Fitting a nanobody to a galactosyltransferase domain protein

The binding site on this target, a galactosyltransferase C-terminal domain-containing protein from Endopterygota, poses a mixed chemical problem. Its loops and helices set tyrosines and aliphatic side chains among lysines, arginines and a few acids, so a binder must cover nonpolar surface without stranding charges away from water. Every structure and binding effect described here comes from computation, not measurement.

Target sequence: MHDVDLLPLNDNLRYEFPENGPLHISGPEYHPKYHYAAFIGGILLLRMEHFEQLNGMSNRYWGWGLEDDEFYVRIKEAGLEVSRPKNITTGTNNTFLHVHDRVHRRRDTTKCFNQREITRKRDRETGLSTLKYAIHSRRELTVDGVPVTVLNVDLFCDKQKTPWCECETKSENVSEKIPKKKWPPVKL

Starting nanobody: EVQLVESGGGLVQPGGSLRLSCAASGYTEDIFFQGWYRQAPGKGREFVAAILVFGFTNYADSVKGRFTISRDNSKNTVYLQMNSLRAEDTAVYYCAALGFDDISYFYWGQGTQVTVSS

A model of the two together, with the target as the first chain:
């Protein structure tokens, strides 16, 4: 699984086969933005059998974020060990380029109220076994001699199970911004 | 915003025990991650243990089996039970938290000194 807007900059960073468990390529020591020890997002390699064992990712996350954090807990509860690249010296600034065009692709980071509650209660019910989608189109492309399959899918919004699947922006009140105290950088 | 206050540090002999407390106040419903980092003299700050909003715990390898993190939701307080203390555990212990609103920024306590010495 690979975020499309995260580009590797270090030639020594290898996408090795994840023989013994999930391999988190964009670890907290290397990701440009996220540095907490439980962070599993960005680029994660795992065996298909492990993805199936975990029942994939939760279907209950429709707003921004937390779907990867739920997946982290699935990994740990299954007793799988997350590995990360070692001896990469380029740090959080020079290992990956986060390519996001804010002018043409506005980022909606608003969380729906449901997402915090889903996260607190956990989702042990949904995943591969409950996934509902339809294939809208399938295209075969060749990019620099490499075959690429593109699937365009339609997702189904079940308002009884995922009532905020069309997360509407609540009226935003101007909140008082409290200055955050920053401490020296955390060594990971 | 979230404020963190640590307590329970002190001087202890090797093989002894201490219990650290981290009380959270303010917008505590925003807390996604709360845990402990430590900084030994002349070293960088390192991860010790954390508890996620899911209730899942995470430990550094150096403390697994000796340290236990727990949470009292009624008091918004996270505890670090430190057993079988070693000289290498001597550090300033900092409580840390991440909020749901921005998981890219840590809130820090002021730190509490733990000294393991005979």
């Amino acid at each position: 699984m690979h975020d499309v807007d995260l580009l590797p900059l270090n030639d020594n960073l290898r996408y090795e086969f994840p023989e013994n468990g999930p391999l988190h390529i964009s670890g907290p020591e290397y990701h440009p933005k996220y540095h907490y020890a439980a962070f599993i997002g960005g680029i994660l390699l795992l065996r298909m059998e492990h993805f199936e064992q975990l029942n994939g990712m939760s279907n209950r996350y429709w707003g921004w974020g937390l779907e990867d954090d739920e997946f982290y807990v699935r990994i740990k509860e299954a007793g799988l060990e997350v590995s990360r690249p070692k001896n990469i010296t380029t740090g959080t600034n020079n290992t990956f380029l986060h390519v996001h065009d804010r002018v043409h692709r506005r980022r909606d980071t608003t969380k729906c109220f449901n997402q915090r509650e889903i996260t607190r209660k956990r989702d042990r019910e949904t995943g591969l076994s409950t996934l509902k989608y339809a294939i809208h189109s399938r295209r075969e492309l060749t990019v620099d001699g490499v075959p690429v399959t593109v699937l365009n899918v339609d997702l189904f919004c079940d308002k009884q199970k995922t009532p905020w699947c069309e997360c509407e922006t609540k009226s935003e009140n101007v909140s008082e911004k409290i200055p955050k105290k920053k401490w020296p950088p955390v060594k990971l | 915003e979230v404020q963190l206050v640590e307590s329970g540090g002190g001087l202890v002999q090797p093989g002894g025990s201490l219990r650290l407390s981290c009380a959270a106040s303010g917008y505590t419903e925003d807390i996604f991650f709360q845990g402990w980092y430590r900084q030994a003299p002349g070293k960088g700050r390192e991860f010790v243990a954390a508890i996620l909003v899911f209730g899942f715990t995470n430990y550094a390898d150096s403390v697994k089996g000796r340290f236990t993190i727990s949470r009292d939701n009624s008091k918004n307080t996270v505890y670090l039970q430190m057993n079988s203390l070693r000289a290498e555990d001597t550090a300033v212990y900092y409580c840390a938290a991440l909020g749901f609103d921005d998981i890219s920024y840590f809130y820090w306590g002021q730190g509490t000194q733990v000294t393991v010495s005979s």

Numbering runs sequentially along each chain rather than by an antibody scheme. Each candidate carries substitutions in the nanobody and is compared with the baseline, the best design so far.

1. The substitution p.Phe32Leu changes a CDR1 ring that rests against target Tyr36, Leu66 and Asp69. Compared with the baseline, its binding is predicted to be far worse. No reliable bound arrangement emerges, and Phe32 stays. Leucine is also hydrophobic, so the size or flatness of the ring probably matters.

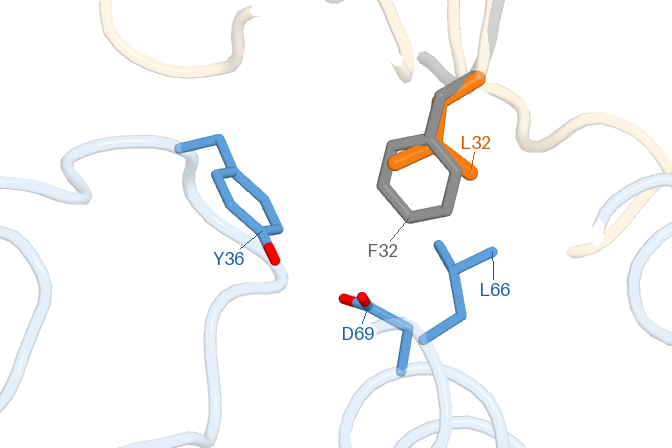
The p.Phe32Leu candidate is laid onto the baseline pose near target Tyr36, Leu66 and Asp69, with the old side chain gray, the new one orange and target residues blue. These views use one predicted model apiece and draw its polar contacts as dashes; only those that persist from model to model count as bonds in the text.

2. This candidate combines p.Asn58His in CDR2 with p.Phe106Leu in CDR3. Asn58 hydrogen-bonds to target Tyr72, and Phe106 lies against target Tyr36. Of the two designs, the better predicted binder is the baseline, by a wide margin. The candidate cannot be placed with confidence, and either substitution could be responsible.

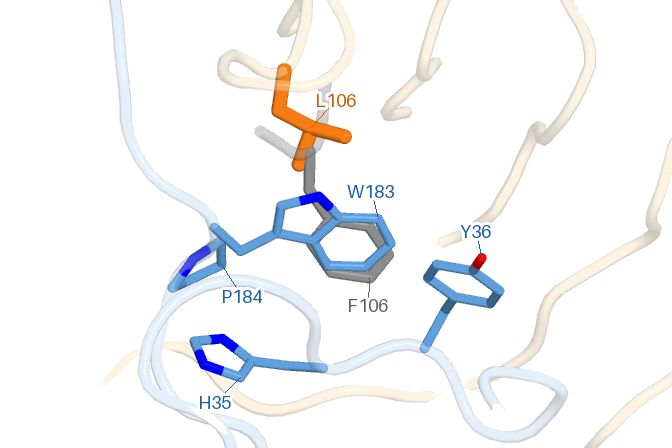
The p.Phe106Leu substitution is shown with target His35, Tyr36, Trp183 and Pro184.

3. Next come p.Phe56Arg in CDR2 and p.Tyr105Phe in CDR3. Phe56 touches target Val73 and Lys76, while Tyr105 lies along target Lys180 and Lys182. Against the baseline, the pair is predicted to make a much poorer binder and is dropped. The model finds no dependable pose. Arginine might be repelled by target Lys76, though this comparison does not isolate it.

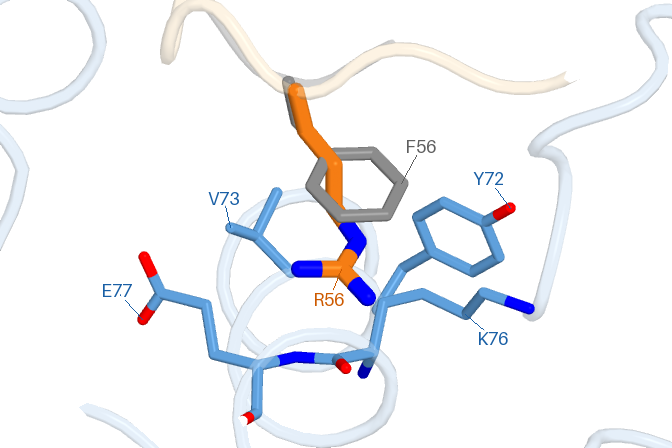
The p.Phe56Arg substitution is overlaid on the baseline pose beside target Tyr72, Val73, Lys76 and Glu77.

4. In CDR3, p.Ile103Leu and p.Ser104Asp alter neighbors: Ile103 contacts target Tyr34 and Tyr36, and Ser104 contacts target Lys33 and Tyr34. Introduce both and you get a predicted improvement in binding. The new residues keep those contacts, Asp104 adds a salt bridge to target Lys33, and binder Phe100 reaches target Arg120. Charge pairing or the differently branched leucine may help, but their effects are not separated. This candidate becomes the baseline.

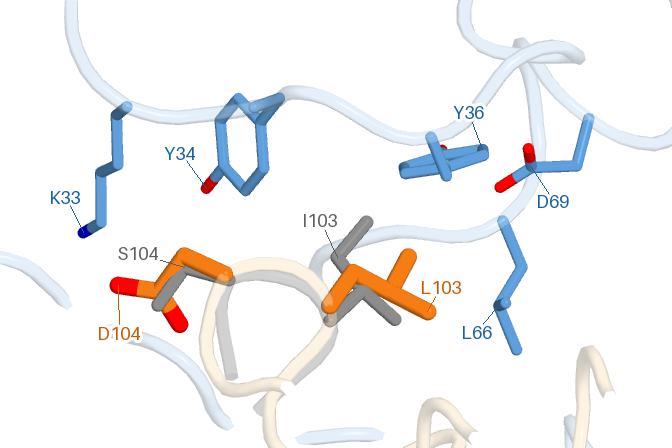
The p.Ile103Leu and p.Ser104Asp substitutions appear with target Lys33, Tyr34 and Tyr36.

5. The pair p.Leu98Met and p.Leu103Asp replaces two CDR3 leucines. Both touch target Tyr36, and Leu103 also meets target Tyr34. Set against the baseline, the candidate's computed binding is far worse, so both leucines stay. No convincing complex forms in the model. Burying a carboxylate against aromatic rings is a plausible cost, although methionine may contribute.

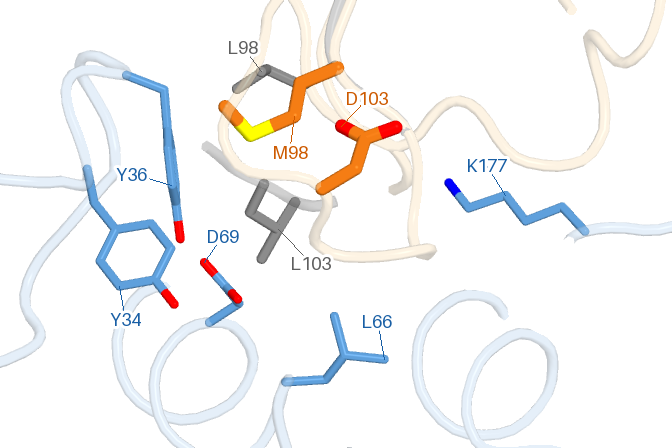
The p.Leu103Asp and p.Leu98Met substitutions are laid onto the baseline pose near target Tyr34, Tyr36 and Leu66.

6. Now p.Phe106Leu is tried alone, at a ring that contacts target His35 and Tyr36 in the current baseline. Between the two designs, the baseline is expected to bind far better and is kept. The candidate has no trustworthy pose, suggesting that leucine cannot replace the ring's broad face. This substitution alone could account for the result of candidate 2.

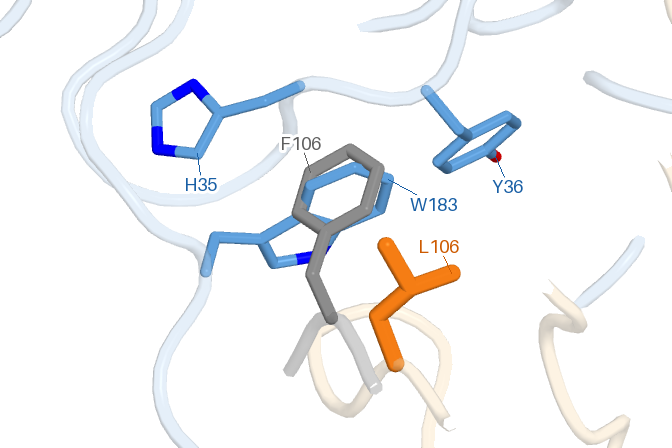
The p.Phe106Leu substitution is drawn beside target His35, Tyr36 and Trp183.

7. Here p.Asn58Leu replaces the hydrogen-bond partner of target Tyr72, and p.Leu98Val shortens a side chain touching target Tyr36. Relative to the baseline, they are predicted to make a better binder. Leu58 only grazes target Ala38 and Tyr72, while Val98 still meets target Tyr36. Binder Phe33 gains contact with target Ala37, and binder Leu103 loses target Tyr36. A nonpolar residue may suit the target's alanines, but neither substitution earns the credit alone. Both are carried forward.

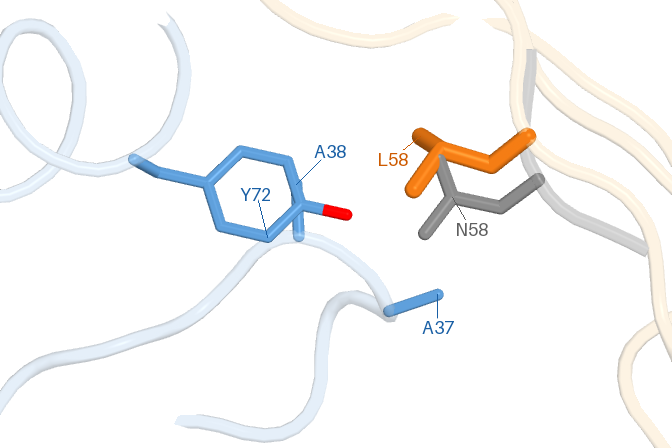
The p.Asn58Leu substitution is shown with target Ala37, Ala38 and Tyr72.

8. On its own, p.Tyr105Phe removes the hydroxyl from a ring lying against target Lys180. Make this change and predicted binding hardly shifts. Phe105 holds no persistent target contact, and the baseline keeps tyrosine. The hydroxyl seems to contribute little here, which points to Arg56 as the likelier problem in candidate 3.

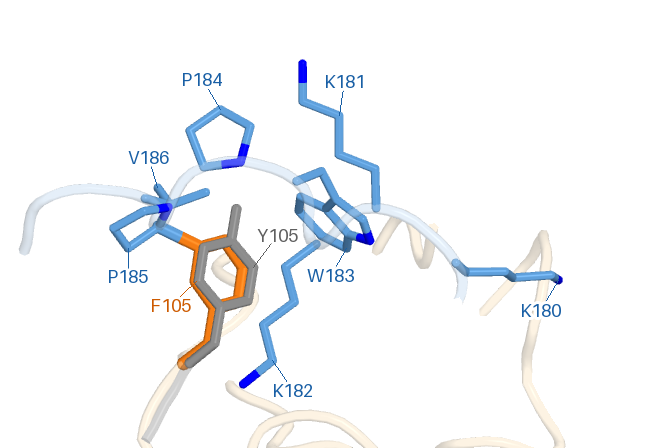
The p.Tyr105Phe substitution appears beside target Lys180, Lys181, Lys182 and Trp183.

9. This candidate carries p.Phe100Leu and p.Asp101Ile in CDR3. Phe100 sits against target Leu66, Arg116 and Thr119 and makes a backbone hydrogen bond to target Lys111, while Asp101 forms a salt bridge with target Arg116. Weighed against the baseline, its binding is modelled as far worse, and it is set aside. No pose is well supported. Losing the ring, the charge pair or both probably undermines the loop's hold.

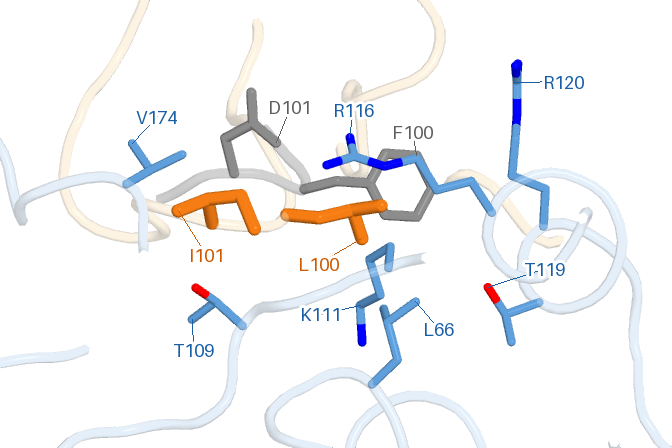
The p.Phe100Leu and p.Asp101Ile substitutions are shown with target Leu66, Lys111, Arg116 and Thr119.

10. In CDR2, p.Phe54Gly removes a side chain that touches target Asp69, Val73, Thr119 and Arg122. Of baseline and candidate, the better predicted binder is the candidate, which becomes the new baseline. Gly54 merely brushes target Thr119 and Arg120, while binder Val53 gains contact with that threonine. Contacts alone do not explain the gain. Perhaps the ring crowds a largely polar patch, or glycine lets the loop relax.

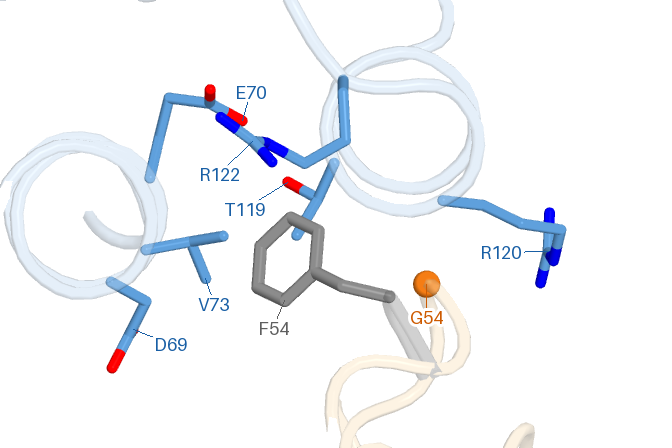
The p.Phe54Gly substitution is drawn with target Asp69, Val73, Thr119, Arg120 and Arg122.

11. The substitution p.Asp104Trp replaces an acid that contacts target Lys33 and Tyr34 and now forms salt bridges with target Lys33 and Lys182. Introduce it and you get about the same predicted binding. The pose shifts, and Trp104 lies against target Lys33 and Tyr34 without either bridge. Its larger surface may offset the lost charge pairing. The baseline retains Asp104.

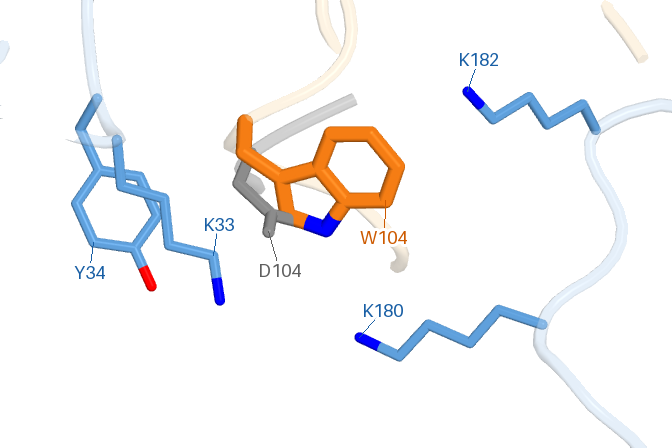
The p.Asp104Trp substitution appears with target Lys33, Tyr34, Lys180 and Lys182.

12. Next, p.Asp102Phe accompanies p.Tyr105Asp in CDR3. Asp102 pairs with the charges of target Lys177 and Lys180. Tyr105 runs along target Lys180, Lys181 and Lys182, hydrogen-bonding to the backbone of Lys181. Assessed against the baseline, predicted binding is worse, and neither is kept. Phe102 finds no lasting partner, and Asp105 scarcely reaches target Lys182. Nearby contacts rearrange, with binder Phe32 losing target Leu66. An acid at 105 apparently does not make up for what the pair removes.

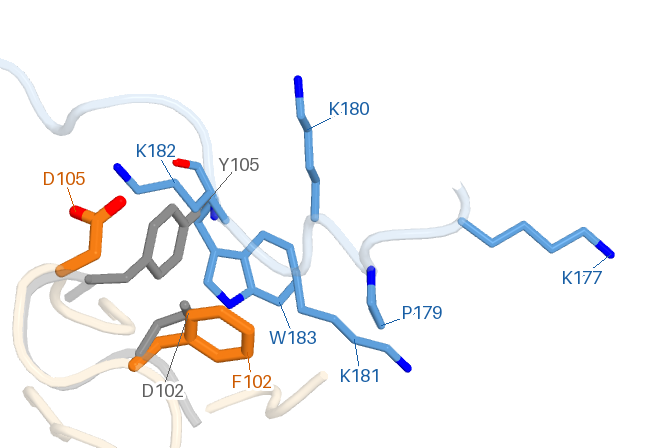
The p.Tyr105Asp and p.Asp102Phe substitutions are shown near target Lys177, Lys180, Lys181 and Lys182.

13. Here p.Phe33Trp in CDR1 joins p.Leu58Tyr. Phe33 touches target Tyr36 and Ala37, and Leu58 now covers target Ala37, Ala38 and Tyr72. The better binder of the two is predicted to be the baseline, by far. Trp33 keeps only target Tyr36, while Tyr58 leaves target Tyr72 and hydrogen-bonds to the backbone of target Ala38. Binder Tyr37 loses its hydrogen bond to the backbone of target Ala37. One or both larger residues probably crowd this loop.

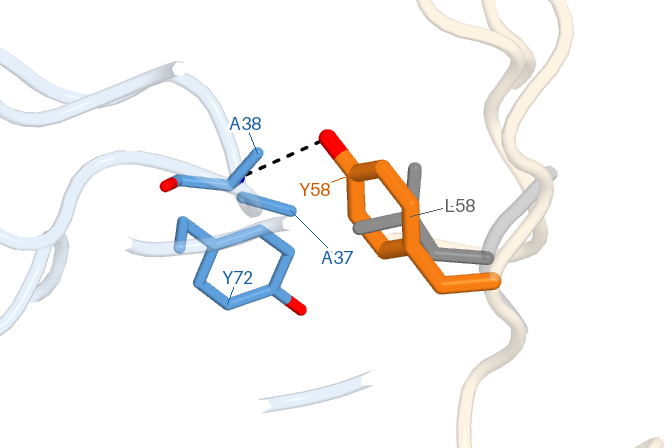
The p.Leu58Tyr substitution is drawn beside target Ala37, Ala38 and Tyr72.

14. This candidate pairs p.Leu52Met in CDR2 with p.Val98Tyr. Leu52 rests on target Ala38, and Val98 lightly contacts target Tyr36. Against the baseline, the pair is expected to leave a much poorer binder and is discarded. Met52 extends to target Tyr72 and Val73, and Tyr98 presses on target Tyr36. However, the pose moves, and binder Phe32, Val53 and Phe56 lose target Leu66, Thr119 and Glu77, respectively. Added bulk seems to buy local contact at the expense of overall fit.

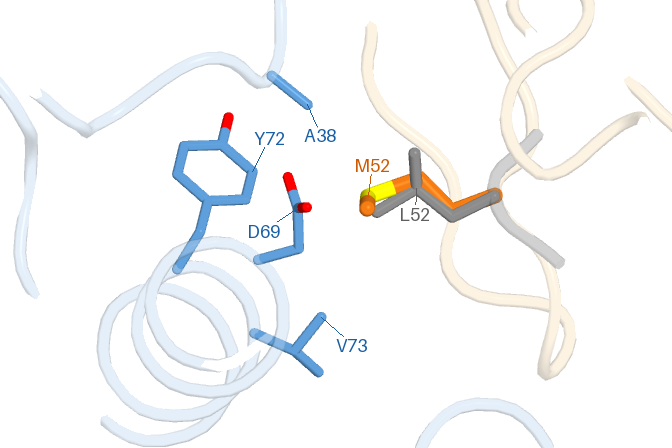
The p.Leu52Met substitution appears with target Ala38, Asp69, Tyr72 and Val73.

15. The reversion p.Leu58Asn restores the starting residue where leucine covers target Ala37, Ala38 and Tyr72. Make it and you get a steep decline in predicted binding. Asn58 only skims those residues, the pose shifts, and the original hydrogen bond does not return. Because this substitution stands alone, it supports a role for leucine's nonpolar fit, and Leu58 stays.

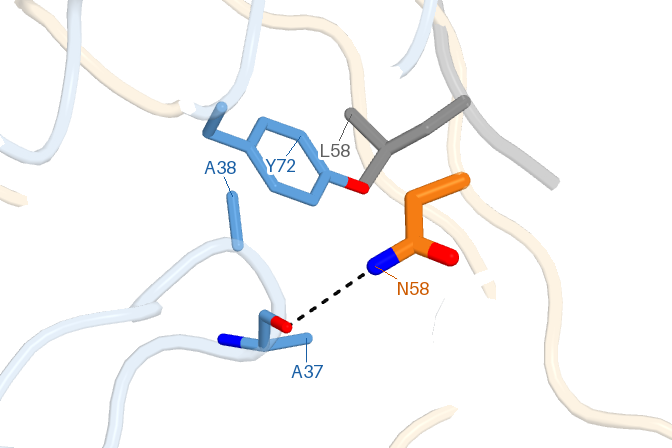
The p.Leu58Asn substitution is shown with target Ala37, Ala38 and Tyr72.

16. The substitution p.Phe56Trp enlarges a ring lying on the target helix at Val73, Lys76 and Glu77. Compared with the baseline, its binding is computed to be worse, so Phe56 stays. Trp56 keeps the same partners, but the nanobody shifts. Binder Leu52 gains target Tyr72, while binder Val53 and Leu58 lose target Thr119 and Ala37, respectively. The indole probably fits only by displacing its neighbors.

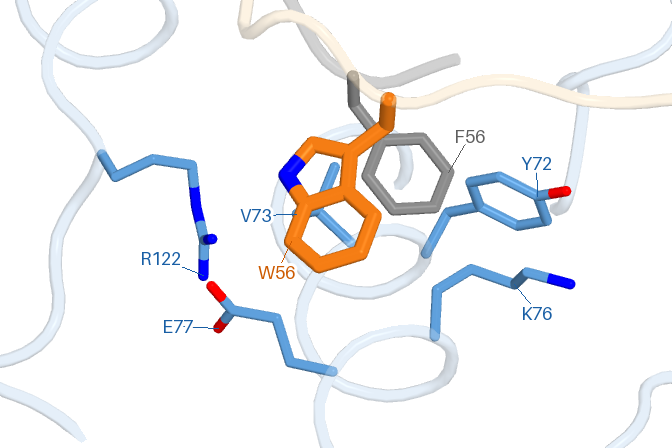
The p.Phe56Trp substitution is drawn with target Tyr72, Val73, Lys76 and Glu77.

The best design overall is candidate 10, which carries p.Phe54Gly, p.Asn58Leu, p.Leu98Val, p.Ile103Leu and p.Ser104Asp. It is predicted to bind far better than the starting nanobody, with a confidently modelled interface.

Final sequence: EVQLVESGGGLVQPGGSLRLSCAASGYTEDIFFQGWYRQAPGKGREFVAAILVGGFTLYADSVKGRFTISRDNSKNTVYLQMNSLRAEDTAVYYCAAVGFDDLDYFYWGQGTQVTVSS

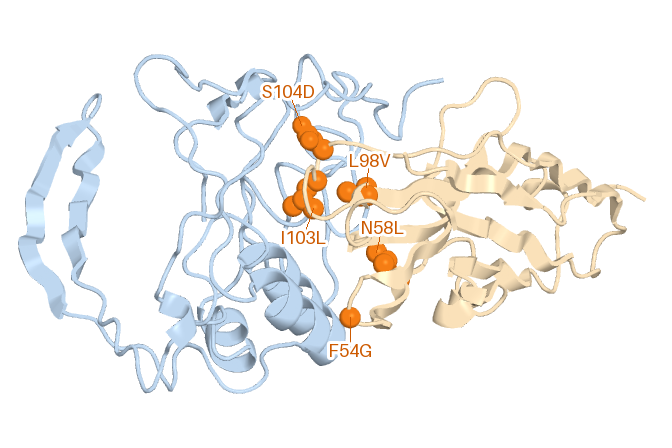
The final complex shows the target in pale blue and the binder in pale orange, with side chains that differ from the start as orange spheres.

For this target, the predictions favor a closely fitted nonpolar core. Binder Phe32 and Phe106 supply rings around target Tyr36, Phe56 covers the helix at target Val73, and Leu58 suits target Ala37 and Ala38. Glycine is preferred to phenylalanine at binder position 54. Paired substitutions give less direct support for keeping binder Phe100, aliphatic residues at 98 and 103, and acids at 101 and 102 facing target Arg116, Lys177 and Lys180. Binder position 104 accepts aspartate or tryptophan, and 105 accepts tyrosine or phenylalanine.

The predictions disfavor leucine at binder positions 32 and 106, asparagine at 58 and tryptophan at 56. With less certainty about the individual substitutions, they also argue against arginine at 56, aspartate at 103, and extra bulk facing the target loop from Tyr36 to Ala38.